# Nanobody mutants against a bacterial thioesterase domain

The target is a bacterial thioesterase domain-containing protein, or possibly one domain of it. The site spans several β-strands and nearby loops, where glutamates and arginines lie among hydrophobic side chains.

Target sequence: MTRVSVNAFNQIVETELPWAHEVGLVAERMGEGEAVCRIPFDETFLRPGGTVSGPTMMLLADATMYAVVLSAIGHVTLAVTTNFNINFLRKPGRDDLIAEGRAIKIGKRLAVLEVTIFSESDHDPVAHATGTYSIPPDRPA

Starting nanobody (VHH): QLQLVESGGGLVQAGGSMRLSCAASRNILNMSVGWHRQAPGKQRELVAKIFTTWTRYADSVKGRFTISRDNTKNTVYLQMNSLKVEDTAVYYCAALNPSPLSTYWGQGTQVTVSS

Computed backbone of the complex, before any changes:
């Protein structure tokens, strides 16, 4: 059972993550250490050459990792990214971006997260990311 | 390392139903699994996808097809109802393991829908 609902996370996006809100990012699934997020396709996100920019995919991956953390431990305002790595694997299509995220490990002080990004109609990933979040010692119950 | 074997295909009349199975050689709990299809002369297309409990369907099959999984049997299913001649294709199971990042494909099973 998720500690933060889809609706609650989407309100957090609206109030705390203005850049994600601006590109239309929404969560569609919040599970126990799992999340699925979407950025709708928009031609204004394209670089010259017709592909979605790396920074947009990084934003999606990072927000999805945050959703995963909140799903596992609740809404913590001081979780801090200490490591973020992304590999861009292929050009995304003209399609919504889907990020599938999960926790590799949720410890007392540290969470290790993983996100795979797809163009919605394609099974082959366009990007894969890992990240590490520091968890405050007095997190809420 | 991972083998995927599809079964359950065959000949069915339009309006009929059929269930495909994708049996995995090991645990697929942490994987993103999908069904794809390829009709003669067409590109392979995603039909349905499952990741944990999140599911997604192509518009052409929405409301008629259901993807599900049984993690105790390492098996993913595609229940296909109200079949149309346009659903005729080879159906492939595909799995993506996120760590280490790897993609696996089955050999495919033929589904033929006759009028």
């Amino acid at each position: 059972m998720t500690r933060v609902s889809v609706n609650a996370f989407n309100q957090i996006v609206e109030t705390e993550l203005p850049w994600a809100h601006e590109v239309g990012l929404v969560a569609e699934r919040m599970g126990e250490g799992e999340a699925v997020c979407r950025i709708p396709f928009d031609e204004t996100f394209l670089r010259p050459g017709g592909t979605v920019s790396g920074p947009t995919m990084m934003l999606l991956a990072d927000a999805t990792m945050y959703a995963v953390v909140l799903s596992a431990i609740g809404h913590v305002t001081l979780a801090v990214t200490t490591n973020f790595n992304i590999n861009f694997l292929r050009k995304p299509g003209r399609d919504d971006l889907i990020a599938e995220g999960r926790a590799i490990k949720i410890g007392k002080r540290l969470a290790v997260l993983e996100v795979t990004i797809f163009s919605e109609s394609d099974h082959d990933p366009v990007a894969h990311a890992t990240g590490t979040y520091s968890i405050p010692p007095d997190r809420p119950a | 390392q991972l083998q995927l074997v599809e079964s359950g295909g065959g000949l069915v009349q339009a309006g009929g139903s059929m269930r495909l199975s994708c049996a995995a050689s090991r645990n697929i709990l942490n994987m993103s699994v999908g069904w794809h299809r390829q009709a003669p002369g067409k590109q392979r297309e995603l039909v349905a996808k499952i990741f944990t409990t999140w599911t997604r369907y192509a518009d052409s099959v929405k409301g008629r097809f259901t993807i599900s999984r049984d993690n105790t049997k390492n098996t993913v299913y595609l229940q296909m109802n109200s079949l149309k001649v346009e659903d005729t294709a080879v159906y492939y199971c595909a799995a993506l393991n996120p760590s280490p990042l790897s993609t696996y494909w089955g050999q495919g099973t033929q589904v033929t829908v006759s009028s």

All structures and binding effects here, however plausible, are computed rather than measured. Numbering runs sequentially along each chain, with no antibody scheme, and residues belong to the nanobody unless marked as the target's. Each mutant is built on and compared with the working design, the best one so far.

## CDR loops at the target's strands

Phe51→Ile replaces a CDR2 ring that rests against target Val36 and Glu100. Upon this mutation, the complex is predicted to form far less readily. No reliable pose emerges, but a branched side chain probably cannot cover the strand surface as the flat ring does.

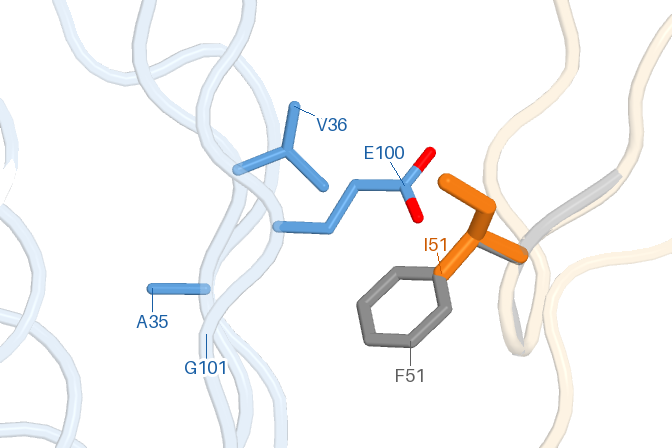
Phe51→Ile overlaid on the earlier pose, with the old side chain gray, the new one orange, and target Ala35, Val36, Glu100 and Gly101 blue. Throughout, dashed lines are the polar contacts of just the one model drawn; some don't hold up in repeat predictions, and the text doesn't count them.

Asn30→Asp puts a charge on a CDR1 residue that leans on target Arg102. I read this as a loss for predicted binding. The mutant's placement is uncertain, and the contacts do not explain why an acid fares poorly beside an arginine.

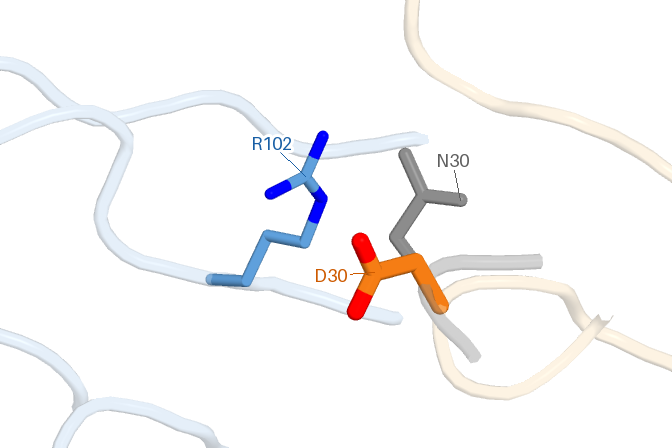
Asn30→Asp beside target Arg102.

Thr53→Glu changes a CDR2 residue hydrogen-bonded to target Arg29. Its effect is to leave modelled binding about as it is. Glu53 lies against that arginine and forms a salt bridge, perhaps trading one polar interaction for another of similar worth. The working design keeps threonine.

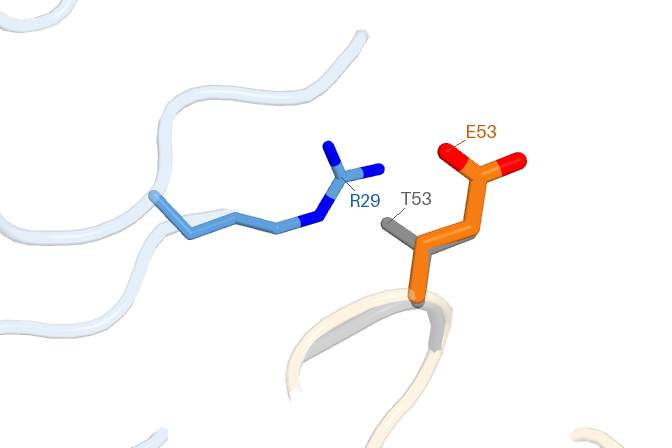
Thr53→Glu beside target Arg29.

Val33→His + Pro98→Asn alters a CDR1 valine with no steady target contact and a CDR3 proline that touches target Glu114 and makes a backbone hydrogen bond to target His128. This mutant's predicted affinity is far lower than the working design's. Its pose is unresolved. Histidine might disturb the nanobody's fold, or asparagine might loosen CDR3, but the effects cannot be separated.

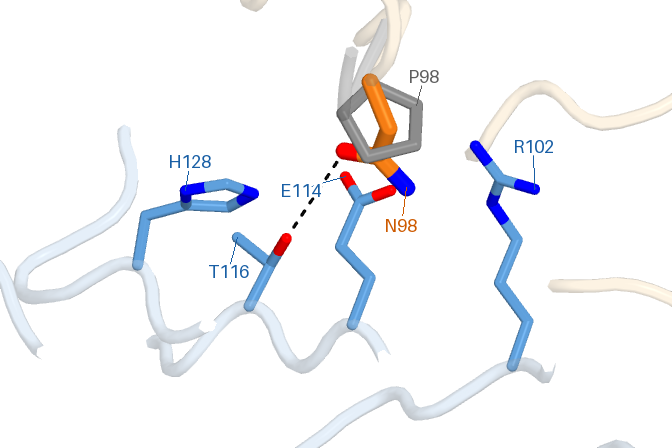
Pro98→Asn with target Arg102, Glu114, Thr116 and His128.

Asn30→Gly removes the side chain that meets target Arg102. With this mutation, the complex is expected to form about as readily. Gly30 only grazes the arginine, which suggests that the asparagine's contact contributes little. The mutation is not kept.

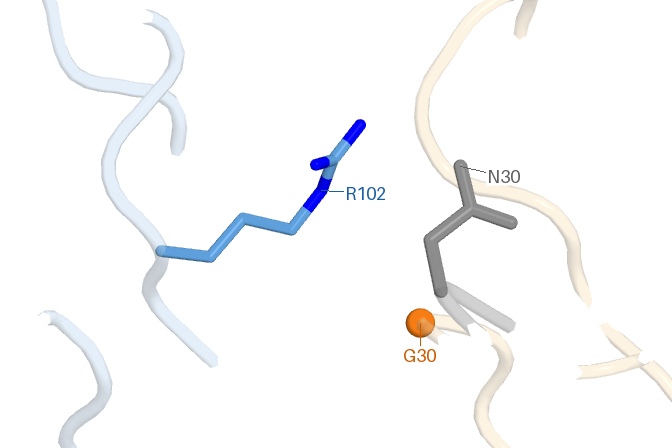
Asn30→Gly beside target Arg102.

Thr52→Tyr enlarges a CDR2 residue that touches and hydrogen-bonds to target Glu34. As I see it, this is a gain for predicted binding. Tyr52 lies against that glutamate without the hydrogen bond, and neighboring Thr53 now also rests on target Arg29. Broader surface contact may outweigh the lost bond. Tyr52 enters the working design.

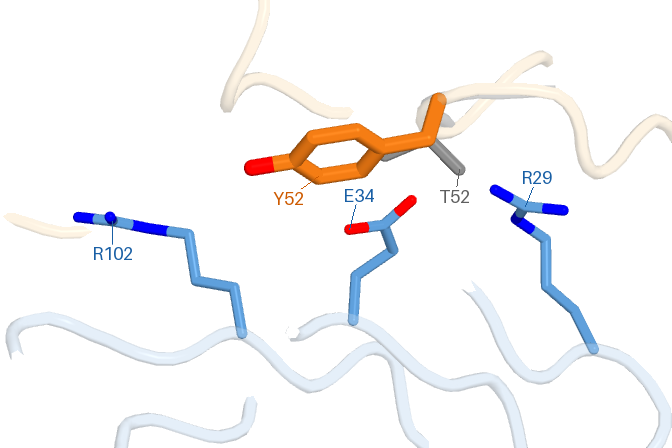
Thr52→Tyr with target Arg29, Glu34 and Arg102.

## Around target His123 and Arg29

Ala95→Leu + Ser99→Gly changes CDR3 residues that just brush target His123 and Glu114, respectively. What the pair does to computed binding is weaken it sharply. No dependable pose results. Leucine may lack room, or glycine may make the loop too flexible, and neither can be blamed alone.

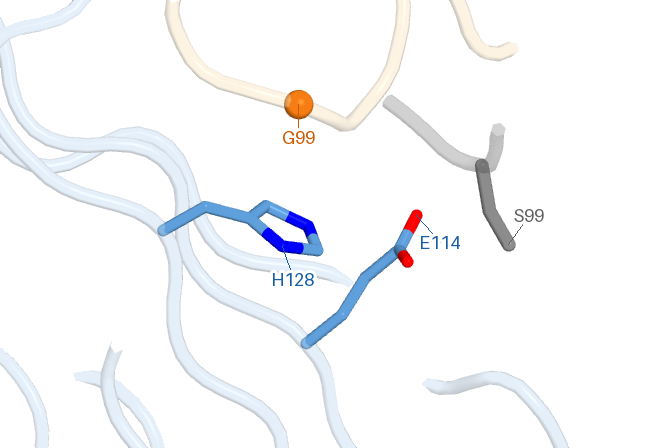
Ser99→Gly overlaid on the earlier pose, with target Glu114 and His128.

Thr53→Ile replaces the threonine that now both touches and hydrogen-bonds to target Arg29. Predicted affinity falls far below that of the working design. The mutant cannot be placed with confidence. Since threonine and glutamate both serve here, the arginine likely needs a polar partner.

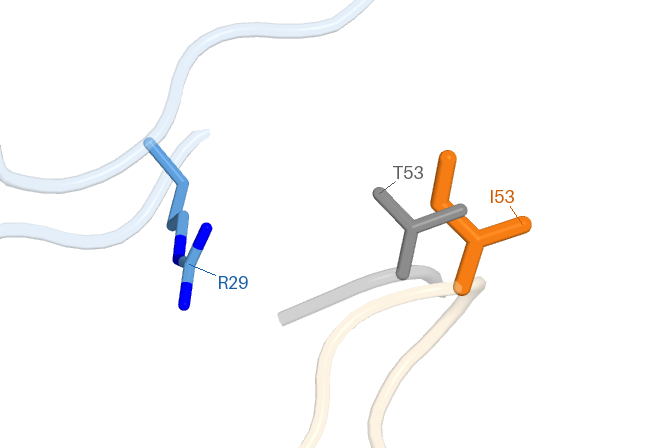
Thr53→Ile beside target Arg29.

Ser32→Trp + Gly34→Leu adds bulk to CDR1. Ser32 hydrogen-bonds to target Glu100 and has a backbone hydrogen bond with target His123, which Gly34 scarcely reaches. Upon these mutations, the modelled complex forms far less readily. Its geometry is uncertain, though crowding by either large side chain is a plausible cause.

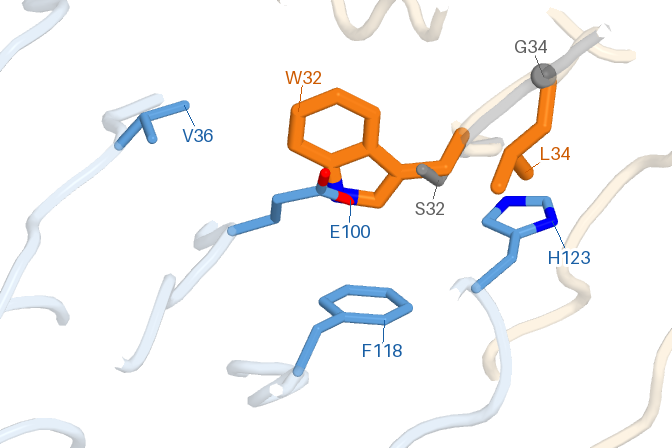
Ser32→Trp + Gly34→Leu overlaid on the earlier pose, with target Val36, Glu100, Phe118 and His123.

Asn30→Thr + Thr53→Glu revisits the residues that meet target Arg102 and Arg29, respectively. I count the pair as a gain for predicted binding. Thr30 keeps the contact with its arginine, while Glu53 replaces a hydrogen bond with a salt bridge. Glu53 alone made little difference before Tyr52 was present, so the benefit could come from Thr30, from the salt bridge in its new setting, or from both. Both mutations are carried forward.

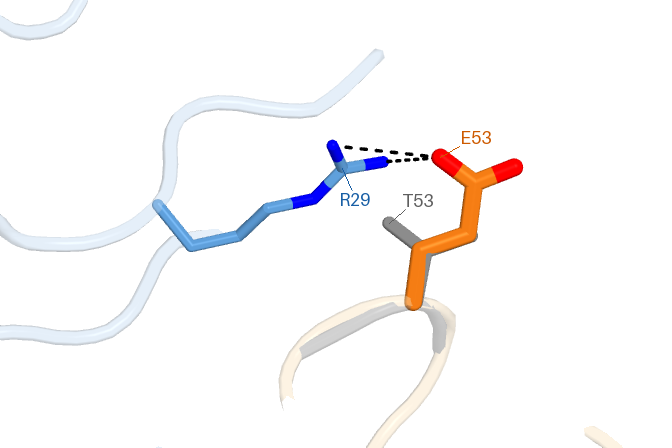
Thr53→Glu, one mutation of the pair, beside target Arg29.

Ala94→His enlarges a CDR3 residue in only glancing contact with target His123. The effect is to weaken predicted binding greatly. His94 does press against the target histidine, so lost contact there is not the explanation. The ring may be too bulky or too polar for the base of the loop.

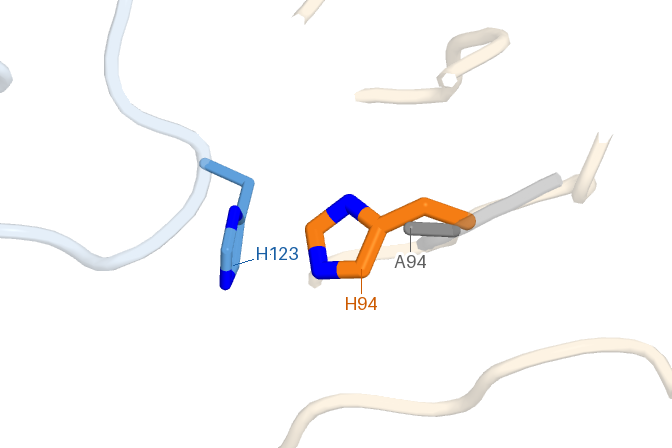
Ala94→His beside target His123.

## CDR2 and CDR3 across the sheet

Tyr52→Arg removes a ring that, in the current working design, lies on target Glu34 and hydrogen-bonds to target Arg102. This mutant's computed affinity is far lower. No convincing pose is found. Although arginine could pair with the glutamate, repulsion from the target's arginine and loss of the ring may count for more.

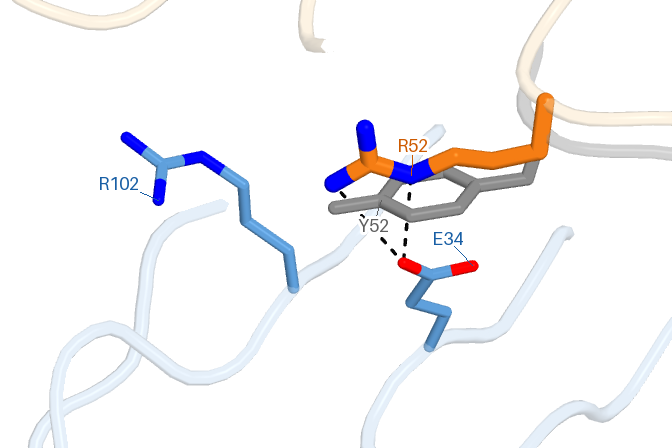
Tyr52→Arg with target Glu34 and Arg102.

Tyr52→Phe + Pro98→Arg strips the hydroxyl from that tyrosine and replaces the proline that meets target Glu114 and His128. With both mutations, the complex is predicted to form much less readily. The binding mode is unclear. The missing hydroxyl could matter, as could a long, charged side chain in place of a compact, rigid one.

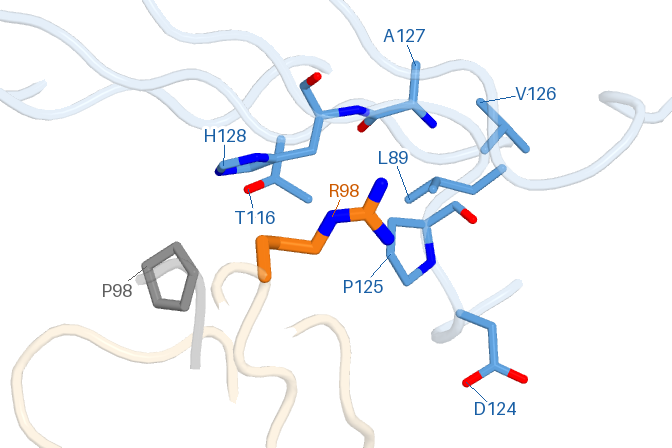
Pro98→Arg overlaid on the earlier pose, with target Leu89, Thr116 and Asp124 through His128.

Leu96→Phe changes a CDR3 residue seated on target Phe118 and Pro125. To my eye, this is a loss for modelled binding. Phe96 keeps both contacts and reaches target Thr116, while Ser32 gains contact with target Phe118 and His123, and Lys49 with that histidine. However, Pro98 loses its backbone hydrogen bond to target His128, and Leu101 leaves target Pro125. The larger ring seems to displace the rest of CDR3, at a cost the added contacts do not repay.

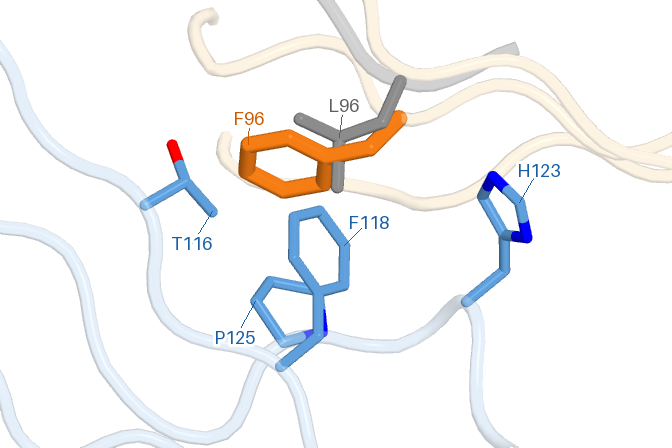
Leu96→Phe with target Thr116, Phe118, His123 and Pro125.

## The target's Glu120 loop and adjoining strands

Arg56→Trp replaces a CDR2 residue that lies against target Glu120 and forms a salt bridge with it. What this does to predicted binding is strengthen it. Trp56 hydrogen-bonds to the same glutamate and covers both it and target Ser121. Elsewhere, Ser32 gains hydrogen bonds to target His123 and framework Leu46 reaches target Asp122, while Lys49 loses touch with target Phe118. The indole probably suits this loop because it offers a broad face along with a hydrogen-bond donor. Trp56 joins the working design.

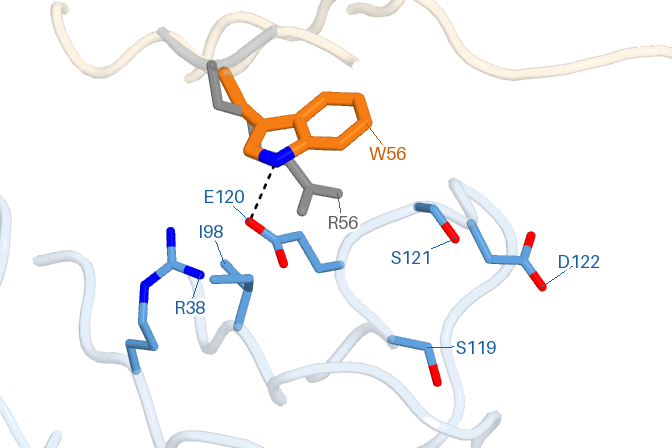
Arg56→Trp with target Arg38, Ile98 and Ser119 through Asp122.

Tyr52→Phe + Pro98→Leu alters the tyrosine on target Glu34 and the proline at target Glu114 and His128. Expected affinity is lower than the working design's. Phe52 touches target Glu34 and Arg102, and Leu98 still meets target Glu114, but the backbone hydrogen bond to target His128 is gone. Proline may shape the loop for that bond, although no mutant changes it alone.

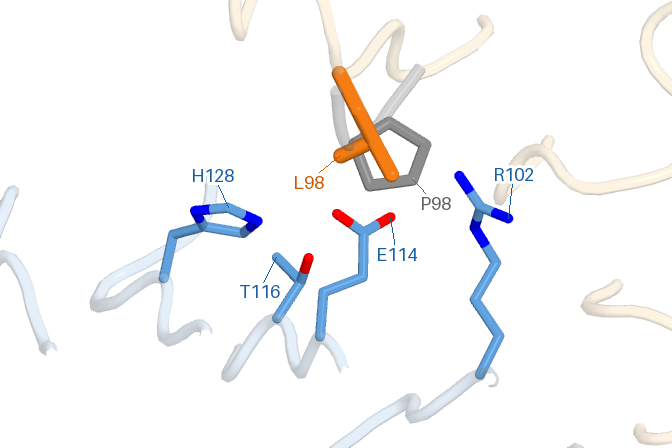
Pro98→Leu with target Arg102, Glu114, Thr116 and His128.

Ser32→Gly trims a residue that hydrogen-bonds to target Glu100 and His123. Upon this mutation, the complex is predicted to form less readily. Gly32 merely skims the glutamate, the hydrogen bonds disappear, and Leu46 parts from target Asp122. Serine's small hydroxyl likely ties CDR1 to both the strand and the loop.

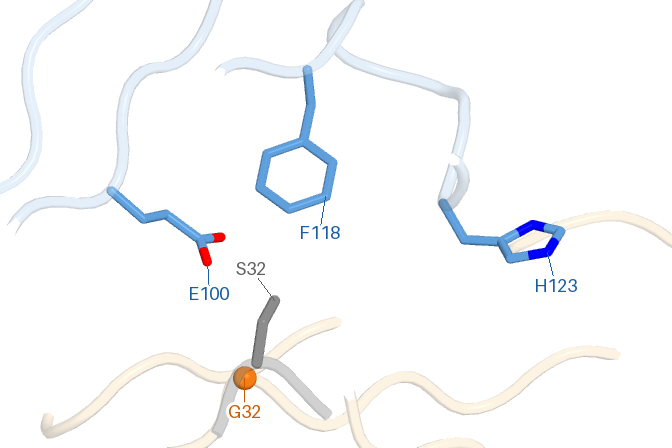
Ser32→Gly with target Glu100, Phe118 and His123.

## The interface as a whole

The best design overall carries Asn30→Thr + Thr52→Tyr + Thr53→Glu + Arg56→Trp. It is predicted to bind far better than the starting nanobody, and its interface is modelled with confidence.

Final sequence: QLQLVESGGGLVQAGGSMRLSCAASRNILTMSVGWHRQAPGKQRELVAKIFYEWTWYADSVKGRFTISRDNTKNTVYLQMNSLKVEDTAVYYCAALNPSPLSTYWGQGTQVTVSS

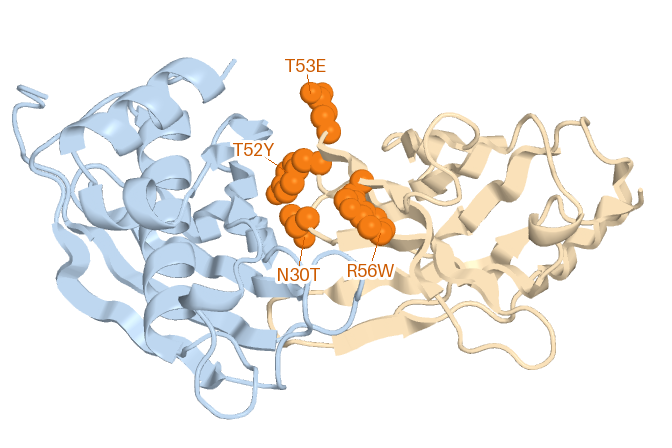
The whole final complex, with the target pale blue, the nanobody pale orange, and side chains that differ from the start as orange spheres.

The predictions favor an aromatic CDR2: Phe51 over target Val36 and Glu100, Tyr52 on target Glu34, and Trp56 against target Glu120 and Ser121. They also favor polar partners for the target's polar groups, with serine at 32 between target Glu100 and His123, and glutamate or threonine at 53 facing target Arg29. Position 30 accepts small, neutral residues.

In CDR3, the preferred arrangement has Leu96 on target Phe118 and Pro125, with Pro98 keeping its backbone hydrogen bond to target His128. Trp54 on target Val36 and Ile98, the Lys49 salt bridge to target Glu100, and contacts from His36, Leu46 and Leu101 also support the modelled interface, though no mutant tests them.

The predictions argue against isoleucine at 51 or 53, arginine at 52, aspartate at 30, glycine at 32, and bulky rings at 94 or 96. More tentatively, since the evidence comes only from paired mutations, they disfavor replacing Pro98 or enlarging the other small residues that face target His123.